Designing a minibinder against small ribosomal subunit protein bS6

The target was small ribosomal subunit protein bS6: MNNFYEKVVLLLPTLTEEEVQEAVKKISSLIVENGGEILKVDNWGKKKLAYKLNRQTMGYYVLFLFKAPALSIKKMEEFYKVYDPVFKFMVFKLTKHQIAALPPEIKGIPVEPSEIASQG

The starting binder had the sequence: GIKEVAMPYAKATPRTILSVLLLMFGKKIADLYDKLKEVVDKMSFEELSEILSKHGIEMFVDKEGNIIVRVPESEEDNQ

Modelled complex:
């Protein structure tokens, strides 16, 4: 059974654009290889951090919205702990209300006008 | 001091703002996150800002299109 998740990832601010794209590709591939599906990837870019974290004052934010089997989450988190470009991450399971708030096309549900109108 | 985090207004939502706050501030935000996570997707930016303000957390949009969230180092300081 697949749940909906959001992953907030901080990449090293010293990565080149190419290295960022490789990291995004690797994280995305890991999700798919573990039976998941990427719904959206948002590169928020390099931003000032609230505090110095692992000696970084900046971080490159990438947000992933995805579906995946619950059992795959722990496995993927173990990878992130040893994947050098990632220095902080957190995975959030979306609640039923949060899922209902997503656009139907992002959830992989056929888009019908009546389904859109029934949101909230 | 005051600790500040920036997020892009054009991309961030109340839910993702709350997620980033939990990522960055952990235990300081955990109780607030737990209270809000079930309803945050029905909140406007202004509603979230008001609630954060009651907890001493300032949130606003700057001229560059960033959401700026300022958290005092002491969680008891609710200025």
């Amino acid at each position: 059974m697949n749940n909906f998740y959001e992953k907030v990832v901080l990449l090293l601010p010293t990565l080149t654009e190419e290295e960022v794209q490789e990291a995004v590709k690797k994280i995305s591939s890991l999700i798919v290889e573990n039976g998941g599906e990427i719904l959206k990837v948002d590169n928020w870019g390099k931003k000032k951090l609230a505090y110095k974290l692992n000696r970084q004052t900046m971080g490159y934010y990438v947000l992933f919205l995805f579906k995946a089997p619950a059992l795959s989450i722990k496995k993927m988190e173990e990878f992130y702990k040893v994947y050098d470009p990632v220095f902080k991450f957190m995975v959030f399971k979306l609640t039923k209300h949060q899922i209902a708030a997503l656009p139907p096309e992002i959830k992989g549900i056929p888009v019908e006008p009546s389904e859109i109108a029934s949101q909230g | 001091g005051i600790k500040e985090v920036a997020m892009p207004y054009a991309k961030a939502t109340p839910r993702t703002i709350l997620s980033v706050l939990l990522l960055m501030f952990g235990k300081k935000i955990a109780d607030l996150y737990d209270k809000l996570k079930e309803v945050v997707d029905k909140m406007s930016f202004e509603e979230l800002s008001e609630i954060l303000s009651k907890h001493g957390i300032e949130m606003f949009v700057d001229k560059e299109g960033n959401i700026i969230v300022r958290v005092p180092e002491s969680e008891e300081d609710n200025q």

All structures and outcomes described here were predicted by computation, and none was measured in a laboratory.

1. Against the starting baseline, K11N+E38L was predicted to lose heavily on binding. Binder K11 had hydrogen-bonded to the backbone of target N43 and rested on target W44, while binder E38 had touched target T95. The candidate could not be placed reliably on the target. Asparagine may have been too short to do lysine's job, but the two changes could not be judged separately, and both were dropped.

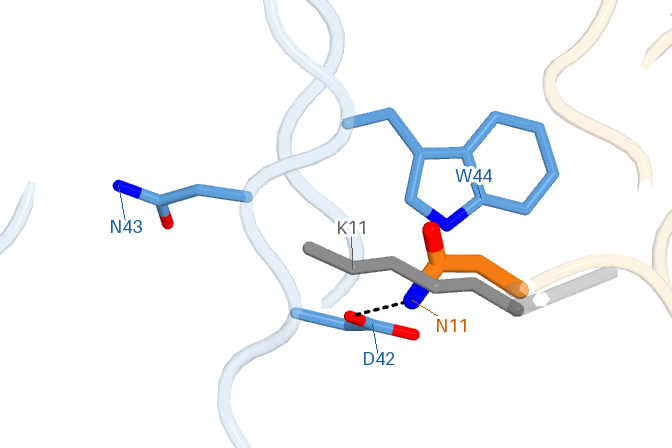
K11N near target D42, N43 and W44, with the old side chain gray, the new one orange and target residues blue. The close-ups each come from a single predicted structure, whose polar contacts are dashed; the text goes by what most predictions agree on, which may be fewer bonds.

2. Carrying S19N+L23F, the binder improved in predicted binding and became the baseline. In its first helix, N19 preserved serine's hydrogen bond to target E6 and contact with target F92. Binder F23 covered target V8, L10, K88, F89 and M90, as leucine had, and also reached Y61 and F92. Backbone hydrogen bonds to target K88 and A50 disappeared. Broader coverage of this largely nonpolar patch may have compensated, although neither change was tested alone.

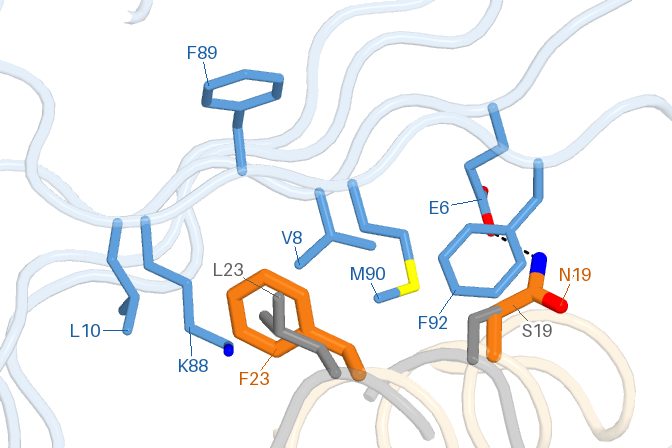
S19N+L23F among target E6, V8, L10, M90 and F92.

3. M24I+Y33F amounted to a large loss for modelled binding. Binder M24 had lain against target Y51 and made a backbone hydrogen bond to it, and binder Y33 had contacted target F92. No dependable complex emerged. Isoleucine branches close to the backbone and may have fitted less well than flexible methionine, though removing the tyrosine hydroxyl could also have contributed.

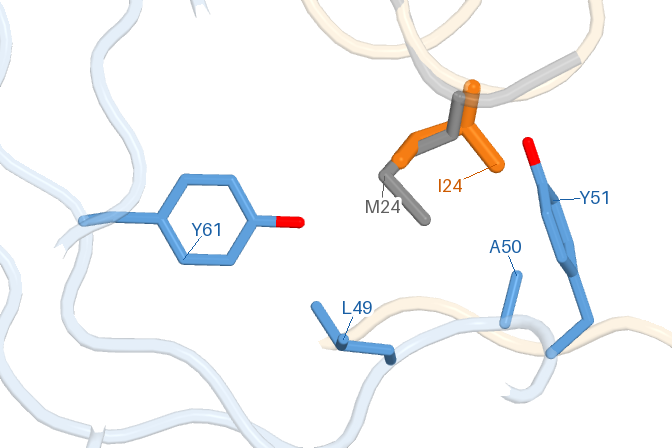
M24I beside target L49, A50, Y51 and Y61.

4. The binder bearing F23D fell far below the baseline in predicted binding. Its phenylalanine had spanned the patch around target V8, L10 and M90, and with aspartate there was no convincing bound arrangement. The change probably both removed hydrophobic packing and put a charge where shedding water would be costly.

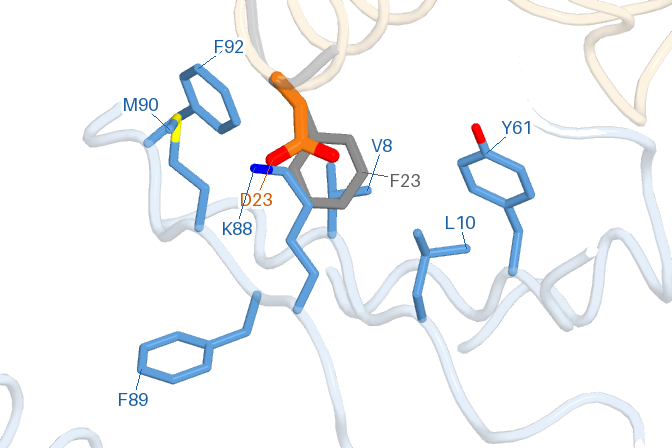
F23D laid onto the baseline's pose, near target V8, L10, Y61 and M90.

5. Against the baseline, V5F+E38R likely lost on binding. Binder F5 settled against target A50, which valine had only grazed. However, binder E38 had contacted target T95 and hydrogen-bonded to H97, whereas arginine merely brushed H97. Elsewhere, some packing on target V8, L63 and F92 was lost, and new hydrogen bonds to target E6 and K88 apparently did not make up the difference.

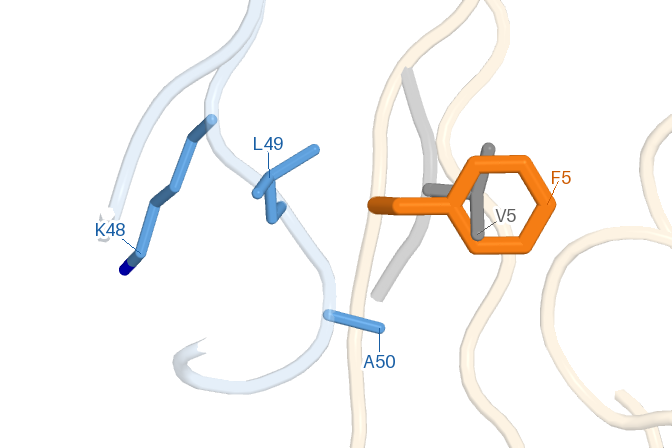
V5F beside target K48, L49 and A50.

6. With F25W, the binder was impaired in predicted binding. Either ring lay against target A50, and binder M24 now touched that residue too. Yet binder V20 lost contact with target V8, and binder F23 with target F92. The larger ring may have nudged the first helix away from the hydrophobic patch.

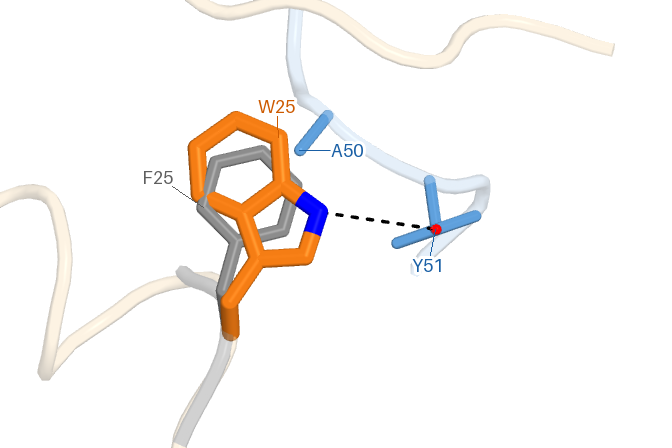
F25W next to target A50 and Y51.

7. N19R was a severe setback for computed binding. Binder N19 had hydrogen-bonded to target E6 while touching target F92, and the arginine candidate had no trustworthy placement. Although arginine can pair with glutamate, its long side chain probably did not fit a space that had accommodated serine and asparagine.

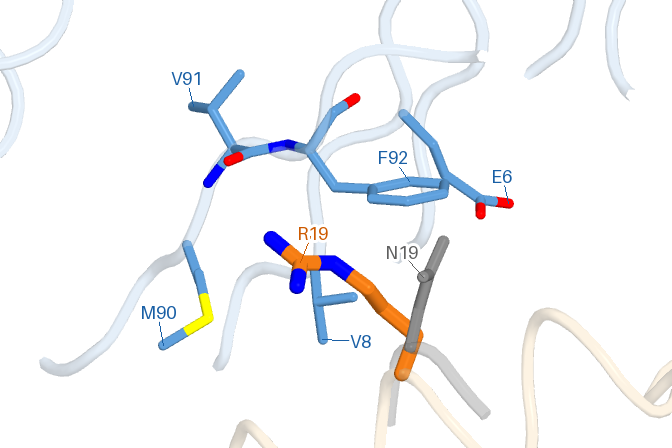
N19R near target E6, V8, M90 and F92.

8. The binder bearing N19F greatly underperformed the baseline in the predictions, with its position on the target left uncertain. Phenylalanine could not replace asparagine's hydrogen bond to target E6, whatever it might offer target F92. Together with N19R, this suggested that binder position 19 needed to be both compact and polar.

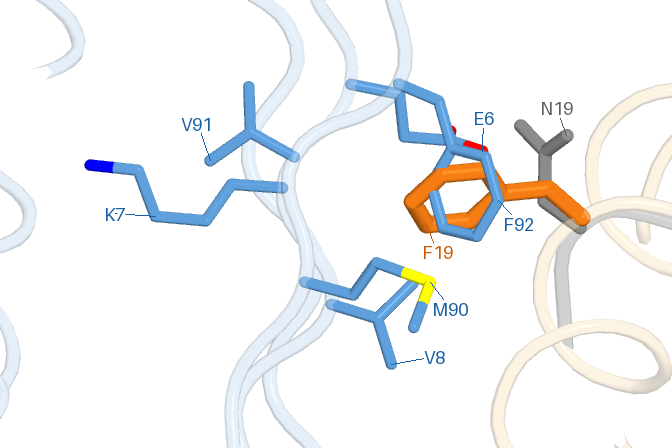
N19F superimposed on the baseline's pose, near target E6, V8, M90 and F92.

9. Relative to the baseline, M24F+K37D+K54R was expected to lose badly on binding. Binder M24 had contacted target Y51, binder K37 had made a backbone hydrogen bond with target Q98, and binder K54 had had no consistent partner. A rigid ring at position 24 or the charge reversal at 37 could have been responsible, but no reliable structure was available to distinguish them.

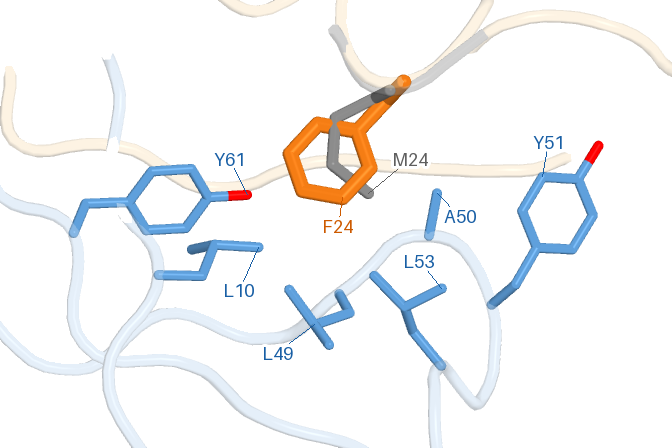
M24F among target L49, A50, Y51 and Y61.

10. Carrying R15E+N19R, the binder was severely impaired in modelled binding and found no well-defined position. Binder R15 had formed a salt bridge with target E6 and touched target L94 and Q98. Glutamate would be expected to repel E6, but N19R had been very damaging alone, so the cost of R15E remained unknown.

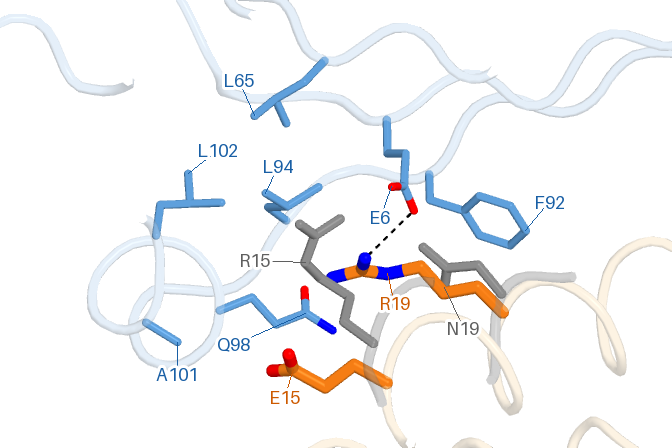
R15E+N19R near target E6, F92, L94 and Q98.

11. F23I+Y33F represented a large loss for predicted binding. Both original rings had touched target F92, with binder F23 also covering the patch around target V8. The candidate's contacts could not be established. Isoleucine may have filled that patch poorly despite being hydrophobic, though its effect was not isolated.

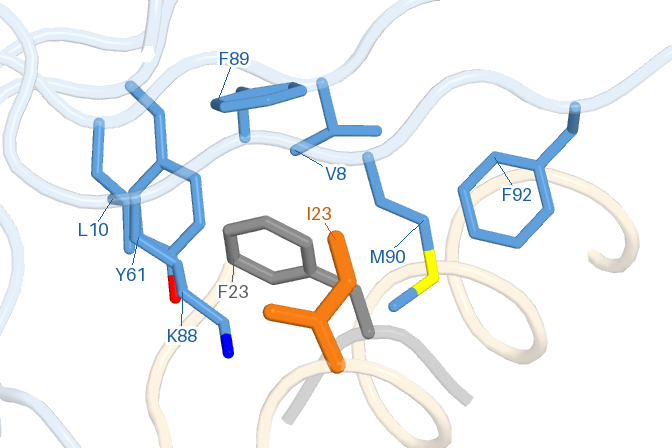
F23I among target V8, L10, Y61, M90 and F92.

12. The binder bearing N19R+K37R was predicted to perform far worse than the baseline and gave no credible complex. K37R conserved the charge of a residue that had made a backbone hydrogen bond with target Q98. The simplest reading was that arginine at binder position 19 again disturbed the fit beside target E6 and F92, and K37R did not rescue it.

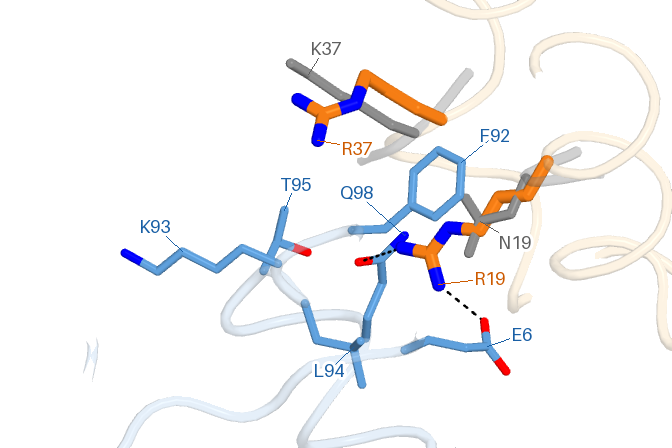
N19R+K37R near target E6, F92, T95 and Q98.

13. Against the baseline, T16Y+F25K likely lost on binding by a wide margin. Binder T16 had nestled against target W44 and L63, and binder F25 against target A50. The new arrangement was unresolved. Tyrosine may have crowded the first site, or lysine may have given up useful nonpolar contact at the second.

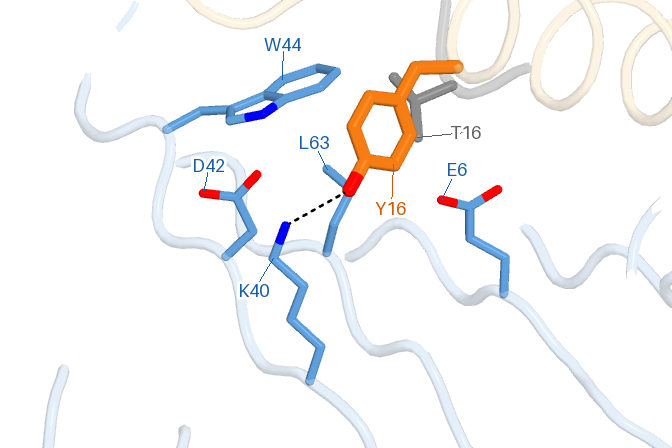
T16Y near target E6, D42, W44 and L63.

14. With Y33F+E38S, predicted binding was weaker than the baseline's. Binder F33 still lay on target F92, so that contact did not require the hydroxyl. Binder S38 only skimmed target T95 and H97, losing glutamate's packing and hydrogen bond. As in candidate 5, replacing E38 was a plausible cause, but a second change accompanied it both times.

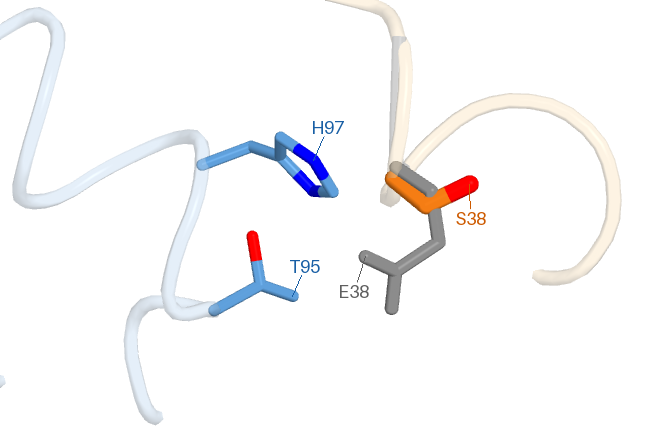
E38S beside target T95 and H97.

15. F23L+D41S was a gain for predicted binding, and both changes entered the baseline. Binder L23 kept target V8, K88, F89 and M90 but gave up L10, Y61 and F92, while binder S41 kept target Q98 and released A101. These local losses did not explain the improvement. A small repositioning may have helped, since binder K11 gained a salt bridge with target D42, binder E4 regained its backbone hydrogen bond with target A50, and binder V20 traded target V8 for Y61.

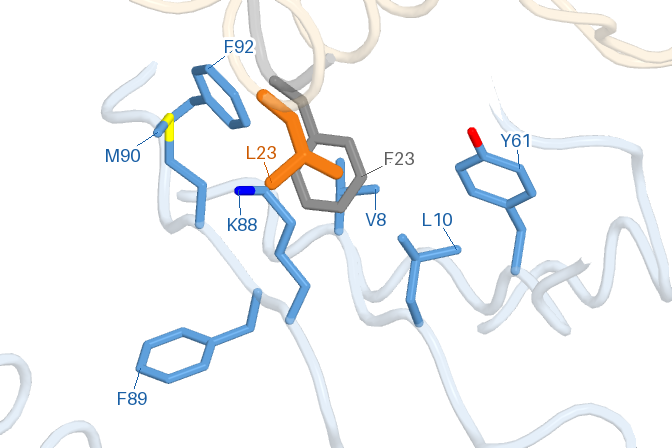
F23L among target V8, L10, Y61, M90 and F92.

16. The binder bearing M7G+K11Q fell far short of the new baseline in computed binding. Both original side chains had rested on target W44, and binder K11 had also bonded to target D42 and the N43 backbone. Their replacements made only glancing contacts, and binder P8 lost target K47. Uncovering the tryptophan and removing lysine's polar links probably outweighed new contacts from binder E4 to target A50 and Y61.

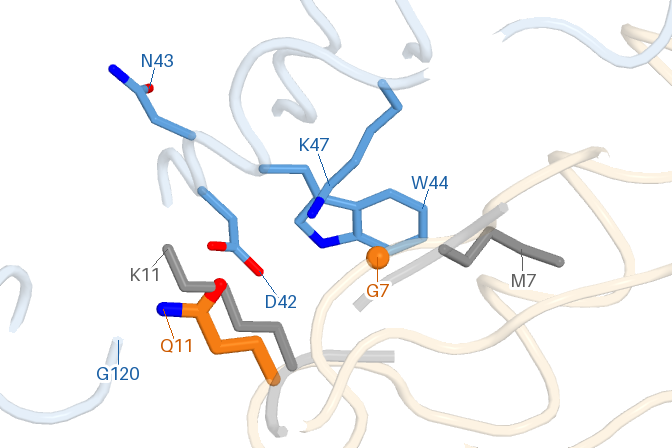
M7G+K11Q near target D42, N43, W44 and K47.

17. Against the baseline, M24E likely won on binding, and it was carried forward. Methionine had lain along target L49, A50 and Y51, with a backbone hydrogen bond to Y51. Glutamate kept the L49 contact and hydrogen-bonded to target Y61 and the A50 backbone, while binder F25 picked up target Y51. Satisfying these polar groups appeared to be worth more than the contacts lost, which included the backbone bond between binder E4 and target A50.

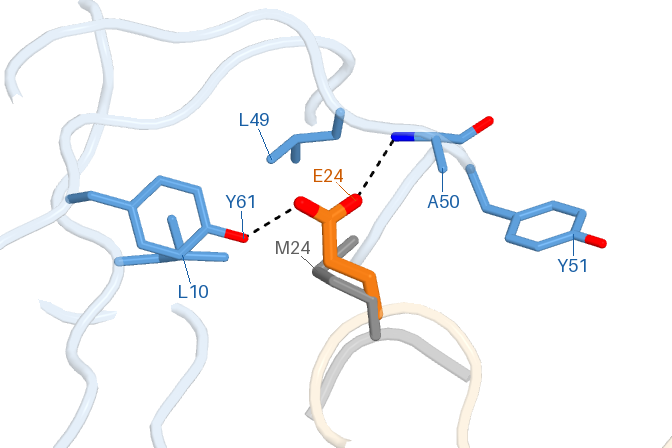
M24E beside target L49, A50, Y51 and Y61.

18. Carrying I2Y+L23F+V39E, the binder improved in modelled binding and became the baseline. Binder F23 added target L10, Y61 and F89 to leucine's contacts, along with a backbone hydrogen bond to target K88. Binder Y2 had no lasting target contact, and binder E39 only brushed target H97. Elsewhere, binder D77 gained a hydrogen bond to target Y51, and binder E38 a backbone one to target H97. Fuller packing by F23 was a reasonable explanation, but no change could be credited alone.

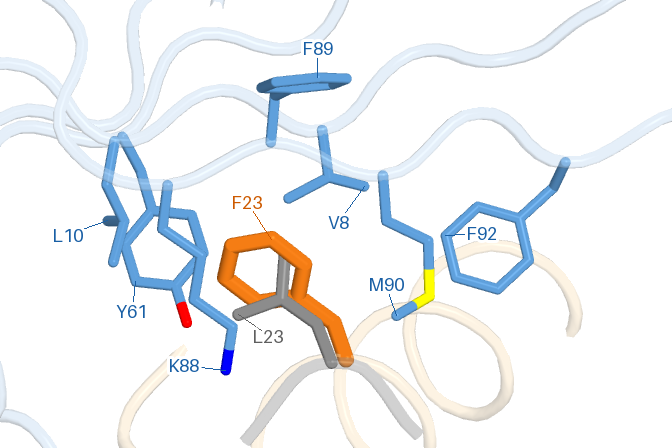
L23F among target V8, L10, Y61, K88 and F89.

19. F23I+E24R+F25V was a major loss for predicted binding and left the binder without a reliable placement. The changes removed the ring over target V8 and L10, the carboxylate bonded to target A50 and Y61, and the ring against target A50 and Y51. Arginine could not accept hydrogen bonds as glutamate had, and two beta-branched residues may have weakened the helix, but their shares of the loss were unknown.

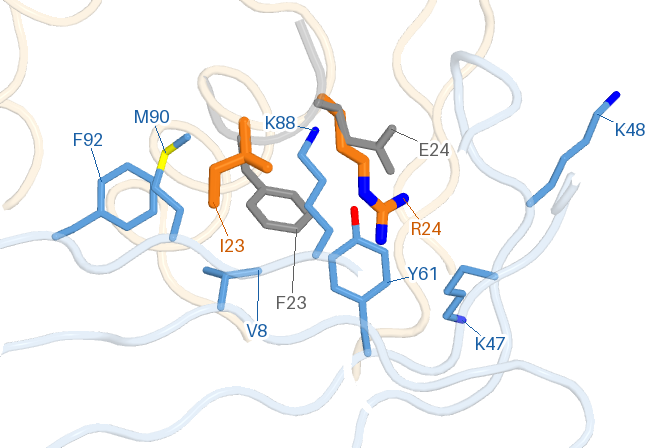
F23I+E24R laid onto the baseline's pose, near target V8, K47, Y61 and M90.

The best design was candidate 18, which carried I2Y+S19N+L23F+M24E+V39E+D41S. Its interface was modelled with confidence, and it was predicted to bind far better than the starting design.

Its sequence was: GYKEVAMPYAKATPRTILNVLLFEFGKKIADLYDKLKEEVSKMSFEELSEILSKHGIEMFVDKEGNIIVRVPESEEDNQ

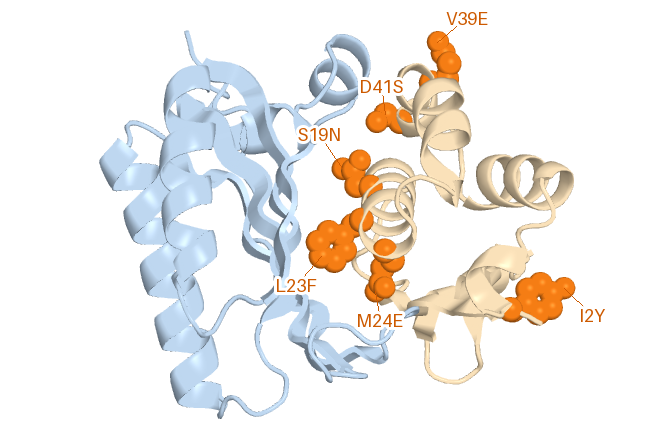
The whole final complex, with the target pale blue, the binder pale orange and side chains that differ from the start as orange spheres.

The predictions favored an interface built around the binder's first helix. Position 23 needed a hydrophobic side chain over target V8, K88 and M90. Phenylalanine reached furthest, although leucine also appeared in improved candidates. Position 19 suited a compact polar residue such as asparagine, hydrogen-bonded to target E6 alongside the salt bridge from binder R15. At position 24, glutamate bonded to target Y61 and the A50 backbone gave the only improvement traced to a single change.

Around this core, the favored designs kept binder M7, K11 and T16 against target W44, binder F25 against target A50, and binder E38 beside target T95 and H97, although most of that evidence came from combined changes. The predictions argued directly against aspartate at binder position 23, arginine or phenylalanine at 19, and tryptophan at 25. With less certainty, they also discouraged isoleucine at 23 and the removal of side chains that covered target W44.